The binder covers a largely β-stranded surface of a HicB family protein from Mesorhizobium. A tryptophan and several aliphatic side chains give this surface a hydrophobic character, with prolines, threonines and acidic residues among them.

Target: MTDEKRLQRYICILDPTNAWTVWDCEMEMPASLGGQLLTGRPKERAEAARAILERIHKSKMDGGKPNRLLD

Starting minibinder, 83 residues: SESLEEMLKKLKMIVKRIIEVKEILKKDPNDKKALFDLKMHKKHARWLIKQVKKKIKTSKEPVSDDTLAQLHEYIKILEKLIQ

A model of the two together, with the target as the first chain:
């Protein structure tokens, strides 16, 4: 388990239908990317989407230092 | 978009999954994976119940009386399981 998983907002969970959902632990609902809910996906697709969302999330948290946002 | 019949299938499956995890926890109450799975299944169930109730209220799709009755039945079962 990497340090990123210890701090992660998004996790992949197995749906009751044996397909994968990216869960947003802060909003307590399935996550969205590109305007689409990330439910019922193959595992590899869910994990790829989770990683994208987590990278975006970390960038916003790190951007709490205003100077970096003004570049 | 997902039909009410597809949602009914999901309700039935999540009821089954929660019962399965609760049986694991009866045998081993300290199973950390089962505890996590139960927690996440309950959260997913709460969200799914909200989506089903919303779709029943707003959907114009034709749906049989039997499907509607089963949706209400499984929502009640699930609400009791996740209390």
């Amino acid at each position: 388990m990497t340090d990123e998983k210890r701090l992660q907002r998004y996790i992949c969970i197995l749906d009751p239908t044996n397909a994968w959902t990216v869960w947003d632990c802060e909003m307590e609902m399935p996550a969205s990317l590109g305007g689409q809910l990330l439910t019922g996906r193959p595992k590899e697709r869910a994990e790829a989407a989770r990683a994208i969302l987590e990278r975006i999330h970390k960038s916003k948290m790190d951007g709490g230092k205003p100077n970096r946002l003004l570049d | 978009s997902e039909s009410l019949e597809e949602m009914l299938k999901k309700l039935k499956m999540i009821v089954k999954r929660i019962i399965e995890v609760k049986e694991i926890l009866k045998k081993d109450p300290n199973d950390k994976k089962a505890l996590f799975d139960l927690k996440m299944h309950k959260k997913h169930a709460r969200w799914l119940i909200k989506q089903v109730k919303k779709k029943i209220k707003t959907s114009k799709e034709p749906v049989s009386d039997d499907t509607l009755a089963q949706l209400h039945e499984y929502i009640k079962i699930l609400e009791k399981l996740i209390q």

The structures here are computed, and every binding outcome is a prediction drawn from a modelled interface, not a measurement.

Initially, binder helix 1 lays K10, M13, I14 and R17 along target P16, T17 and N18. Helix 2 sets M40, K43 and H44 around target W23, while binder W47 reaches target M29, P30 and L37. Each variant is made from the baseline, the best design so far, and edits carry forward only when they improve on it.

## Variant 1: K39→R

The K39→R variant's predicted binding parallels the baseline. Neither lysine nor arginine makes a lasting target contact from this helix 2 position, and the charge is unchanged.

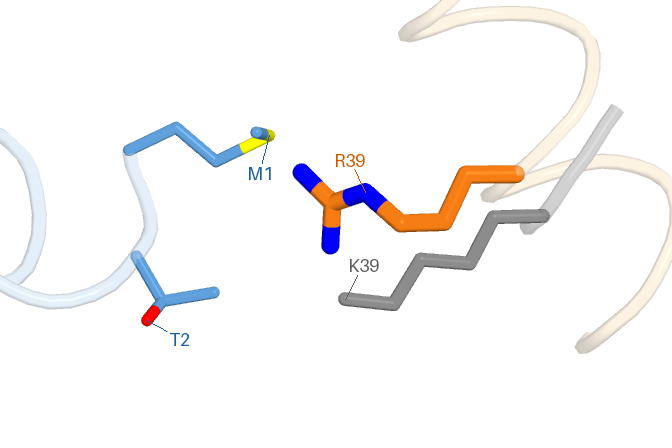
K39→R, with the old side chain gray, the new one orange, and target M1 and T2 blue. Here and below, any dashes link polar atoms that lie close in one sampled model; the text follows the consensus of the predictions, so the two can differ.

## Variant 2: M40→W

Consider M40→W, which greatly worsens predicted binding. The methionine on helix 2 lies against target I11 and W23; with tryptophan, the binder cannot be placed reliably. The rigid indole is probably too large for that space.

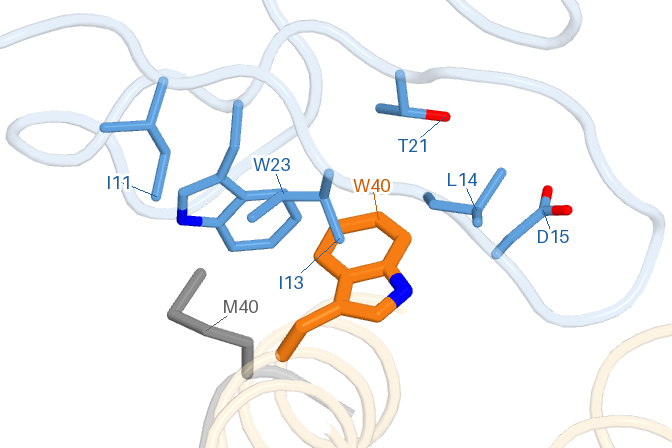
M40→W among target I11, I13 and W23.

## Variant 3: R17→Y + K43→R

Given R17→Y + K43→R, the model expects diminished binding. In the baseline, R17 rests on target P16 and hydrogen-bonds to N18, while K43 lies across target W23 and forms a salt bridge with E28. The variant's placement is uncertain, and neither edit can be singled out.

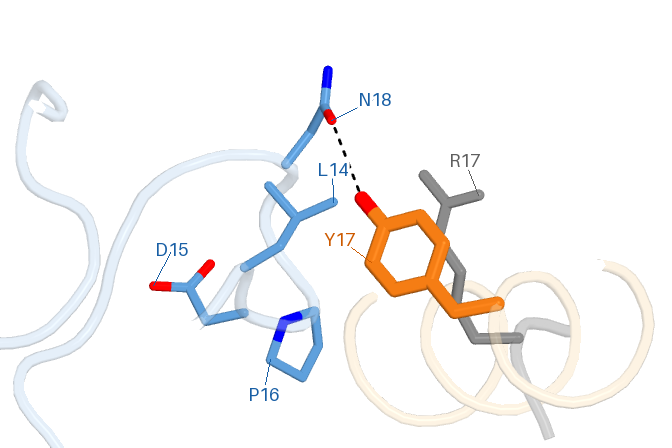
R17→Y near target P16 and N18.

## Variant 4: M13→Y + K43→V

With M13→Y + K43→V, the binder likely ranks below the baseline in predicted binding. Tyrosine adds bulk where M13 meets target P16, and valine cannot keep the salt bridge to target E28. Either could matter, but there is no dependable pose to inspect.

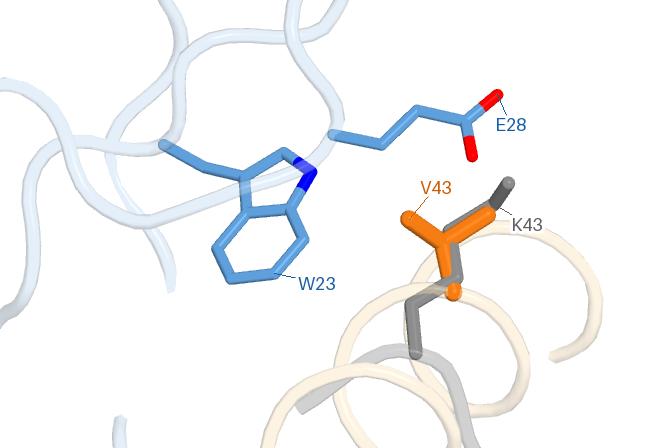
K43→V beside target W23 and E28.

## Variant 5: D65→E

The D65→E change seems to do nothing to predicted binding. This helix 3 position stays acidic, and neither side chain engages the target consistently.

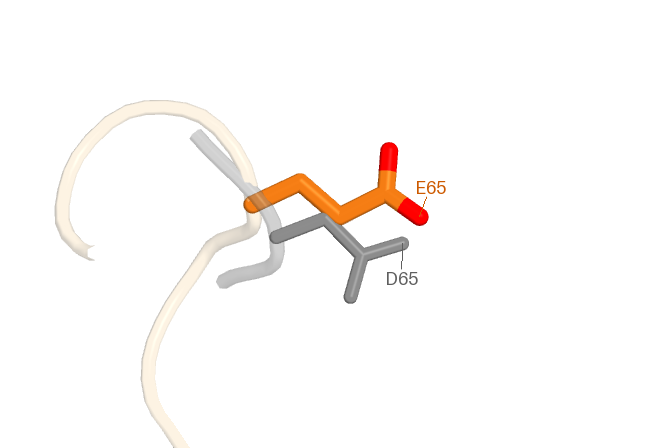
D65→E, with no target residue near enough to draw.

## Variant 6: M13→L + R17→Y

In this model, M13→L + R17→Y appears to leave the binder worse at binding the target. Both original side chains lean on target P16, and the variant has no well-defined placement. A branched leucine and a rigid ring may together fit the proline less easily than the flexible originals.

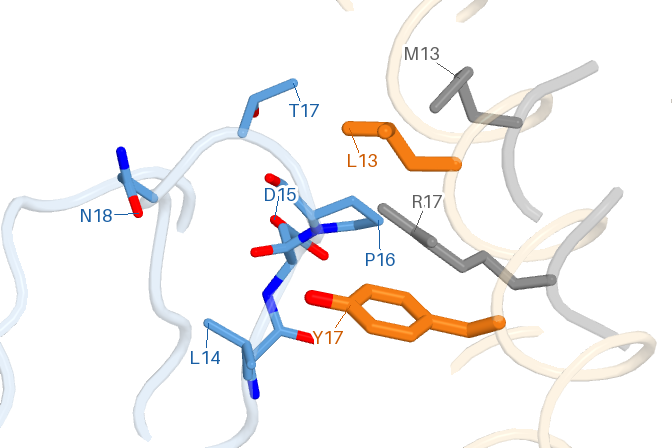
M13→L + R17→Y around target P16, T17 and N18.

## Variant 7: K10→I

The K10→I variant matches the baseline in modelled binding. Lysine rests against target T17, whereas isoleucine only grazes it. Apparently the charge is dispensable, and hydrophobicity alone gains nothing.

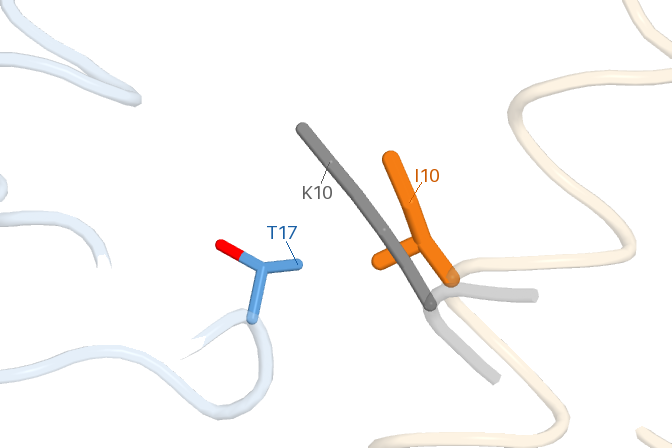
K10→I next to target T17.

## Variant 8: M40→F

Consider M40→F, which tends to leave predicted binding alone. Phenylalanine keeps the contacts with target I11 and W23 and adds I13, without evident benefit. The site seems to accept a single ring, though it did not accept tryptophan.

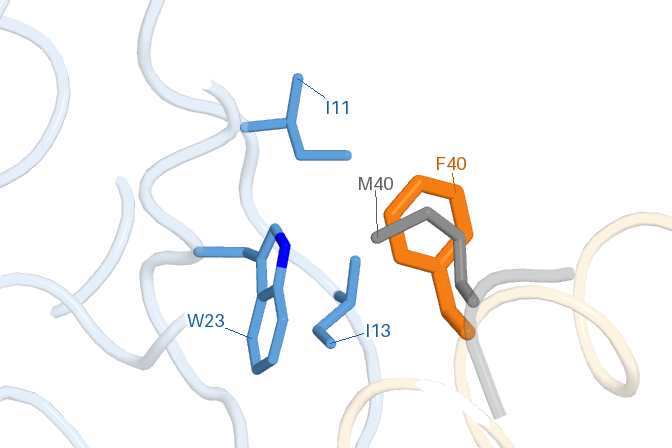
M40→F with target I11, I13 and W23.

## Variant 9: R17→Y

Given R17→Y alone, the model expects unaltered binding. Tyrosine still covers target P16 and hydrogen-bonds to N18, through that residue's backbone, while binder K10 also reaches the proline. The losses in variants 3 and 6 therefore probably come from K43→R and M13→L, either alone or in combination with the tyrosine.

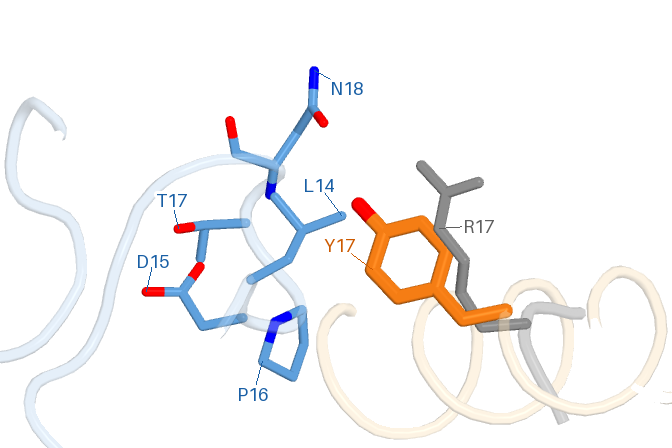
R17→Y alongside target P16, T17 and N18.

## Variant 10: M13→W

With M13→W, predicted binding likely falls below the baseline. Methionine touches target P16, and the tryptophan variant cannot be positioned with confidence. Every replacement tried here has accompanied a loss, suggesting a preference for a slender, flexible chain, though only this one is isolated.

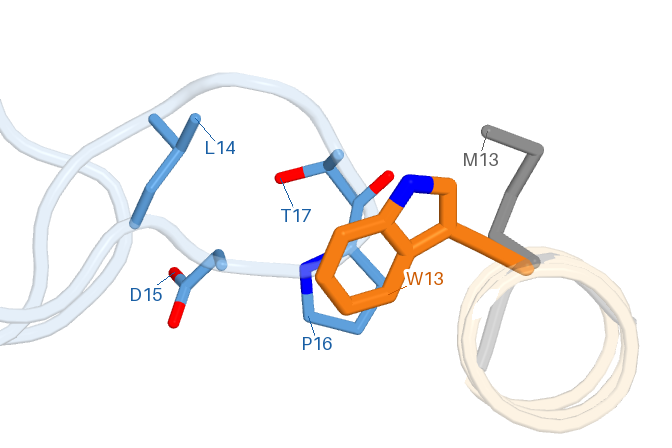
M13→W laid onto the earlier design's pose, near target P16 and T17.

## Variant 11: I14→A

The I14→A change seems to help predicted binding, and this becomes the baseline. Alanine touches target P16 just as isoleucine does, so the contacts do not explain the gain. Perhaps the smaller side chain eases the fit among these particular neighbours.

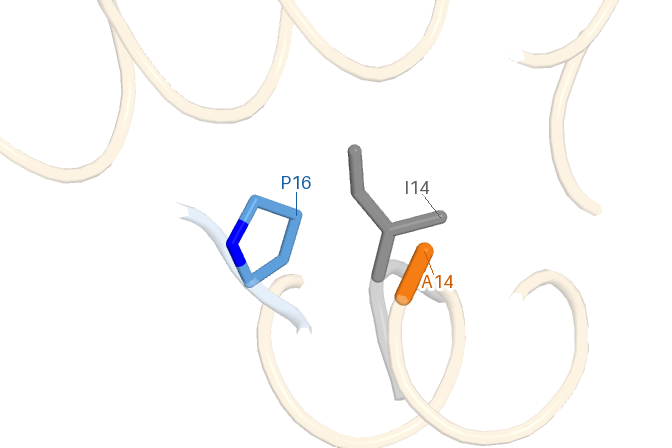
I14→A beside target P16.

## Variant 12: F36→G + K43→R

In this model, F36→G + K43→R appears to leave the binder far worse at binding. Arginine retains the contact with target W23 and the salt bridge to E28, and glycine loses only a glancing contact with target I11. That hardly accounts for the drop. Glycine may destabilize helix 2, but K43→R also figured in an earlier loss and remains suspect.

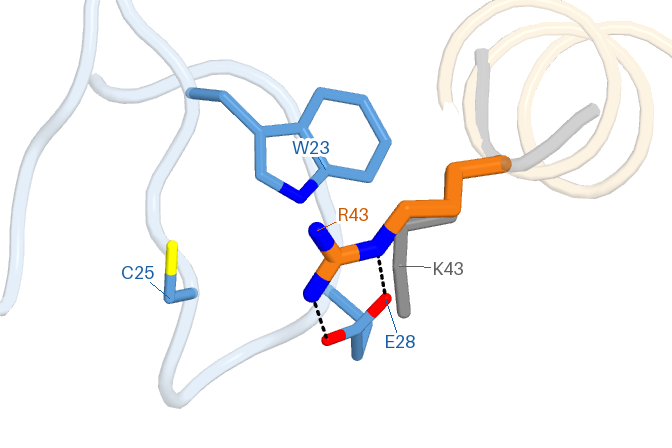
K43→R with target W23, C25 and E28.

## Variant 13: H41→W + W47→M

The H41→W + W47→M variant greatly underperforms the baseline in predicted binding. Where H41 only brushes target L14, tryptophan hydrogen-bonds to its backbone and lies along L14, D15 and P16. Binder M47 keeps the contacts with target P30 and L37, and binder R17 gains a hydrogen bond to the target D15 backbone.

The pose shifts, however. The new bulk may displace the binder, or methionine may cover its patch less fully than tryptophan; added contacts need not mean a better fit.

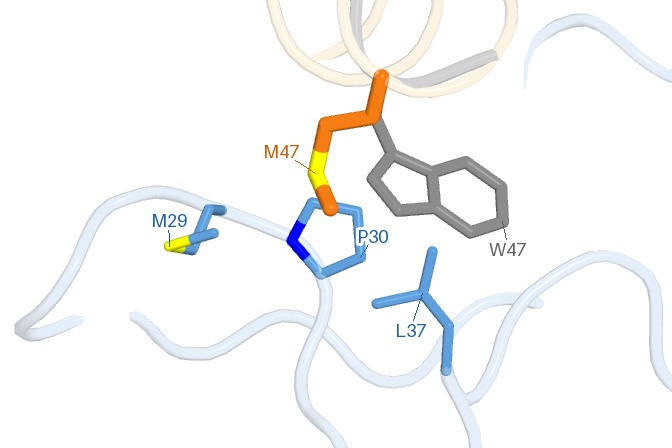
W47→M near target M29, P30 and L37, with the old binder laid onto the new pose.

## Variant 14: H44→Y + P62→S

Consider H44→Y + P62→S, which greatly improves predicted binding; both edits enter the baseline. Tyrosine keeps histidine's contacts with target D15, P16 and W23 and extends to T21, plausibly filling the middle of the interface better. Binder position 62 lies in a loop with no persistent target contact before or after. Tyrosine is thus the likelier cause, but the edits are not separated.

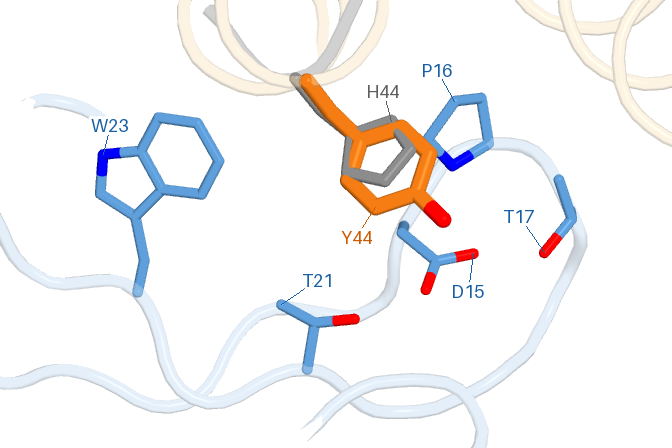
H44→Y among target D15, P16, T21 and W23.

## Variant 15: A14→I

Given A14→I, the model expects essentially unchanged binding, so alanine stays. Isoleucine keeps the contact with target P16 and adds T17. Alanine's earlier advantage seems to depend on context, perhaps on which residue occupies binder position 44 beside the same proline.

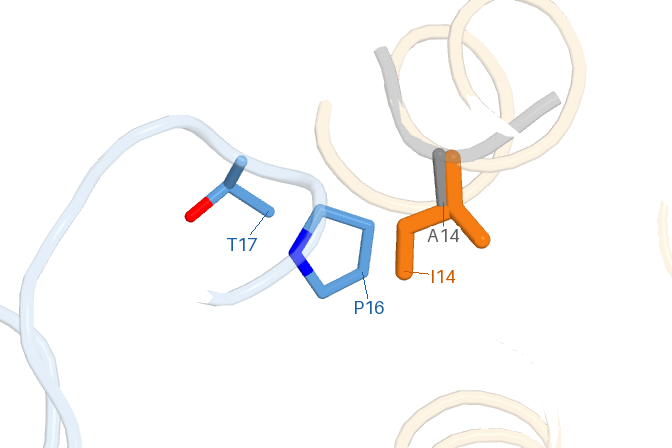
A14→I beside target P16 and T17.

## Variant 16: M40→R

With M40→R, the binder likely ranks far below the baseline in predicted binding. Methionine now sits against target I11, I13 and W23, and the arginine variant yields no trustworthy pose. Burying a charge among those hydrophobic side chains is probably costly.

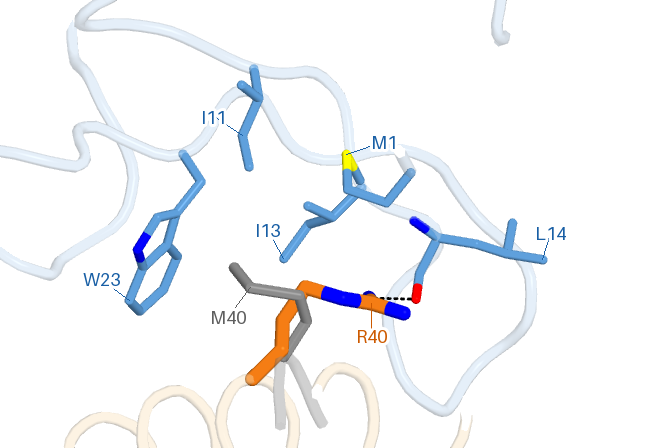
M40→R near target I11, I13 and W23.

## Variant 17: K10→F

The K10→F change seems to help modelled binding and is carried forward. Phenylalanine rests on target T17, as lysine does. Elsewhere, binder M13 gains contact with target P16 while binder H41 loses it, and binder R17 gains hydrogen bonds to target N18 and the P16 backbone. Since isoleucine gained nothing on an earlier baseline, the broad ring may be what seats helix 1 better.

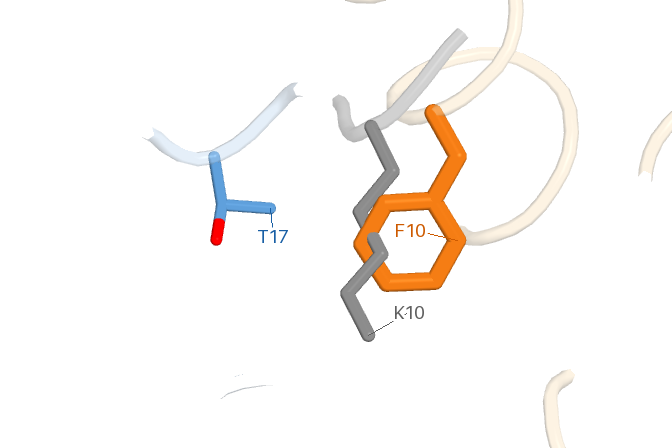
K10→F next to target T17.

## Variant 18: R17→W + K43→M

In this model, R17→W + K43→M appears to make a far weaker binder. Tryptophan lies over target L14, D15 and P16 but loses arginine's hydrogen bonds. Methionine still touches target W23 and E28 but cannot form the salt bridge. Although binder Y44 gains target I13, packing apparently fails to replace the polar interactions; each edit's share is unknown.

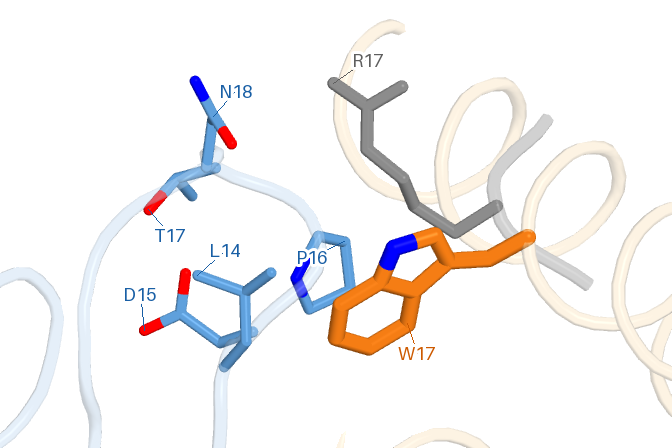
R17→W with target L14, D15, P16 and N18.

## Variant 19: R17→M + Y44→H

The R17→M + Y44→H variant falls far short of the baseline in predicted binding, and its placement is uncertain. Methionine cannot supply arginine's hydrogen bonds to target P16 and N18, and histidine previously did not reach target T21. This fits an important role for binder Y44, again without isolating it.

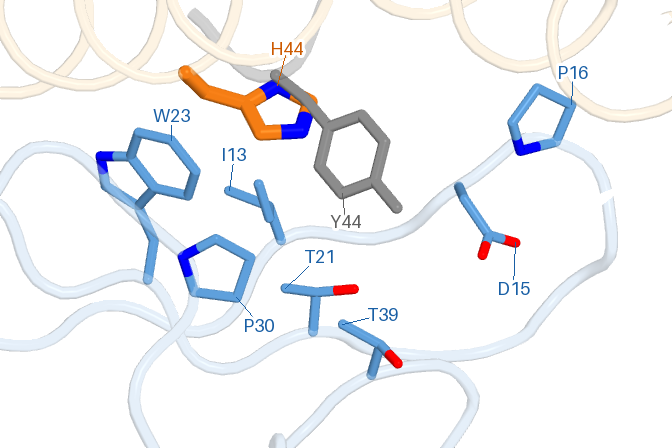
Y44→H among target D15, P16, T21 and W23.

## The resulting design

The best design is variant 17, carrying K10→F + I14→A + H44→Y + P62→S. It is predicted to bind far better than the start, with a confidently modelled interface.

Final sequence: SESLEEMLKFLKMAVKRIIEVKEILKKDPNDKKALFDLKMHKKYARWLIKQVKKKIKTSKESVSDDTLAQLHEYIKILEKLIQ

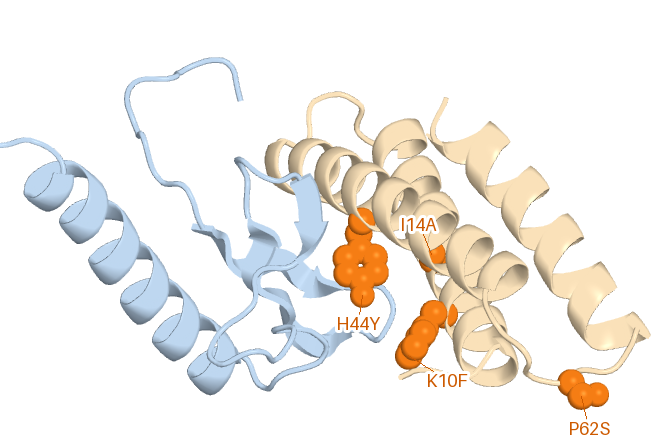
The final complex, with the target pale blue, the binder pale orange, and side chains that differ from the start as orange spheres.

## What this target wants

Along target P16, T17 and N18, the predictions favor a helix with phenylalanine at binder position 10 and flexible methionine at 13. Alanine suits position 14, though isoleucine does as well in the later context. Position 17 seems to need both packing and hydrogen bonding, which arginine provides, as does tyrosine in the starting design.

Around target W23, they favor a moderately sized hydrophobe at binder position 40, either methionine or phenylalanine, and disfavor tryptophan or arginine there. On the less direct evidence of paired edits, they also favor binder Y44 reaching target T21, binder K43 pairing with target E28, and binder W47 covering target M29, P30 and L37.

The predictions argue against tryptophan at binder position 13 and against removing the polar interactions at 17 and 43 together. Glycine at 36 and tryptophan at 41 deserve caution, since each accompanies a large loss.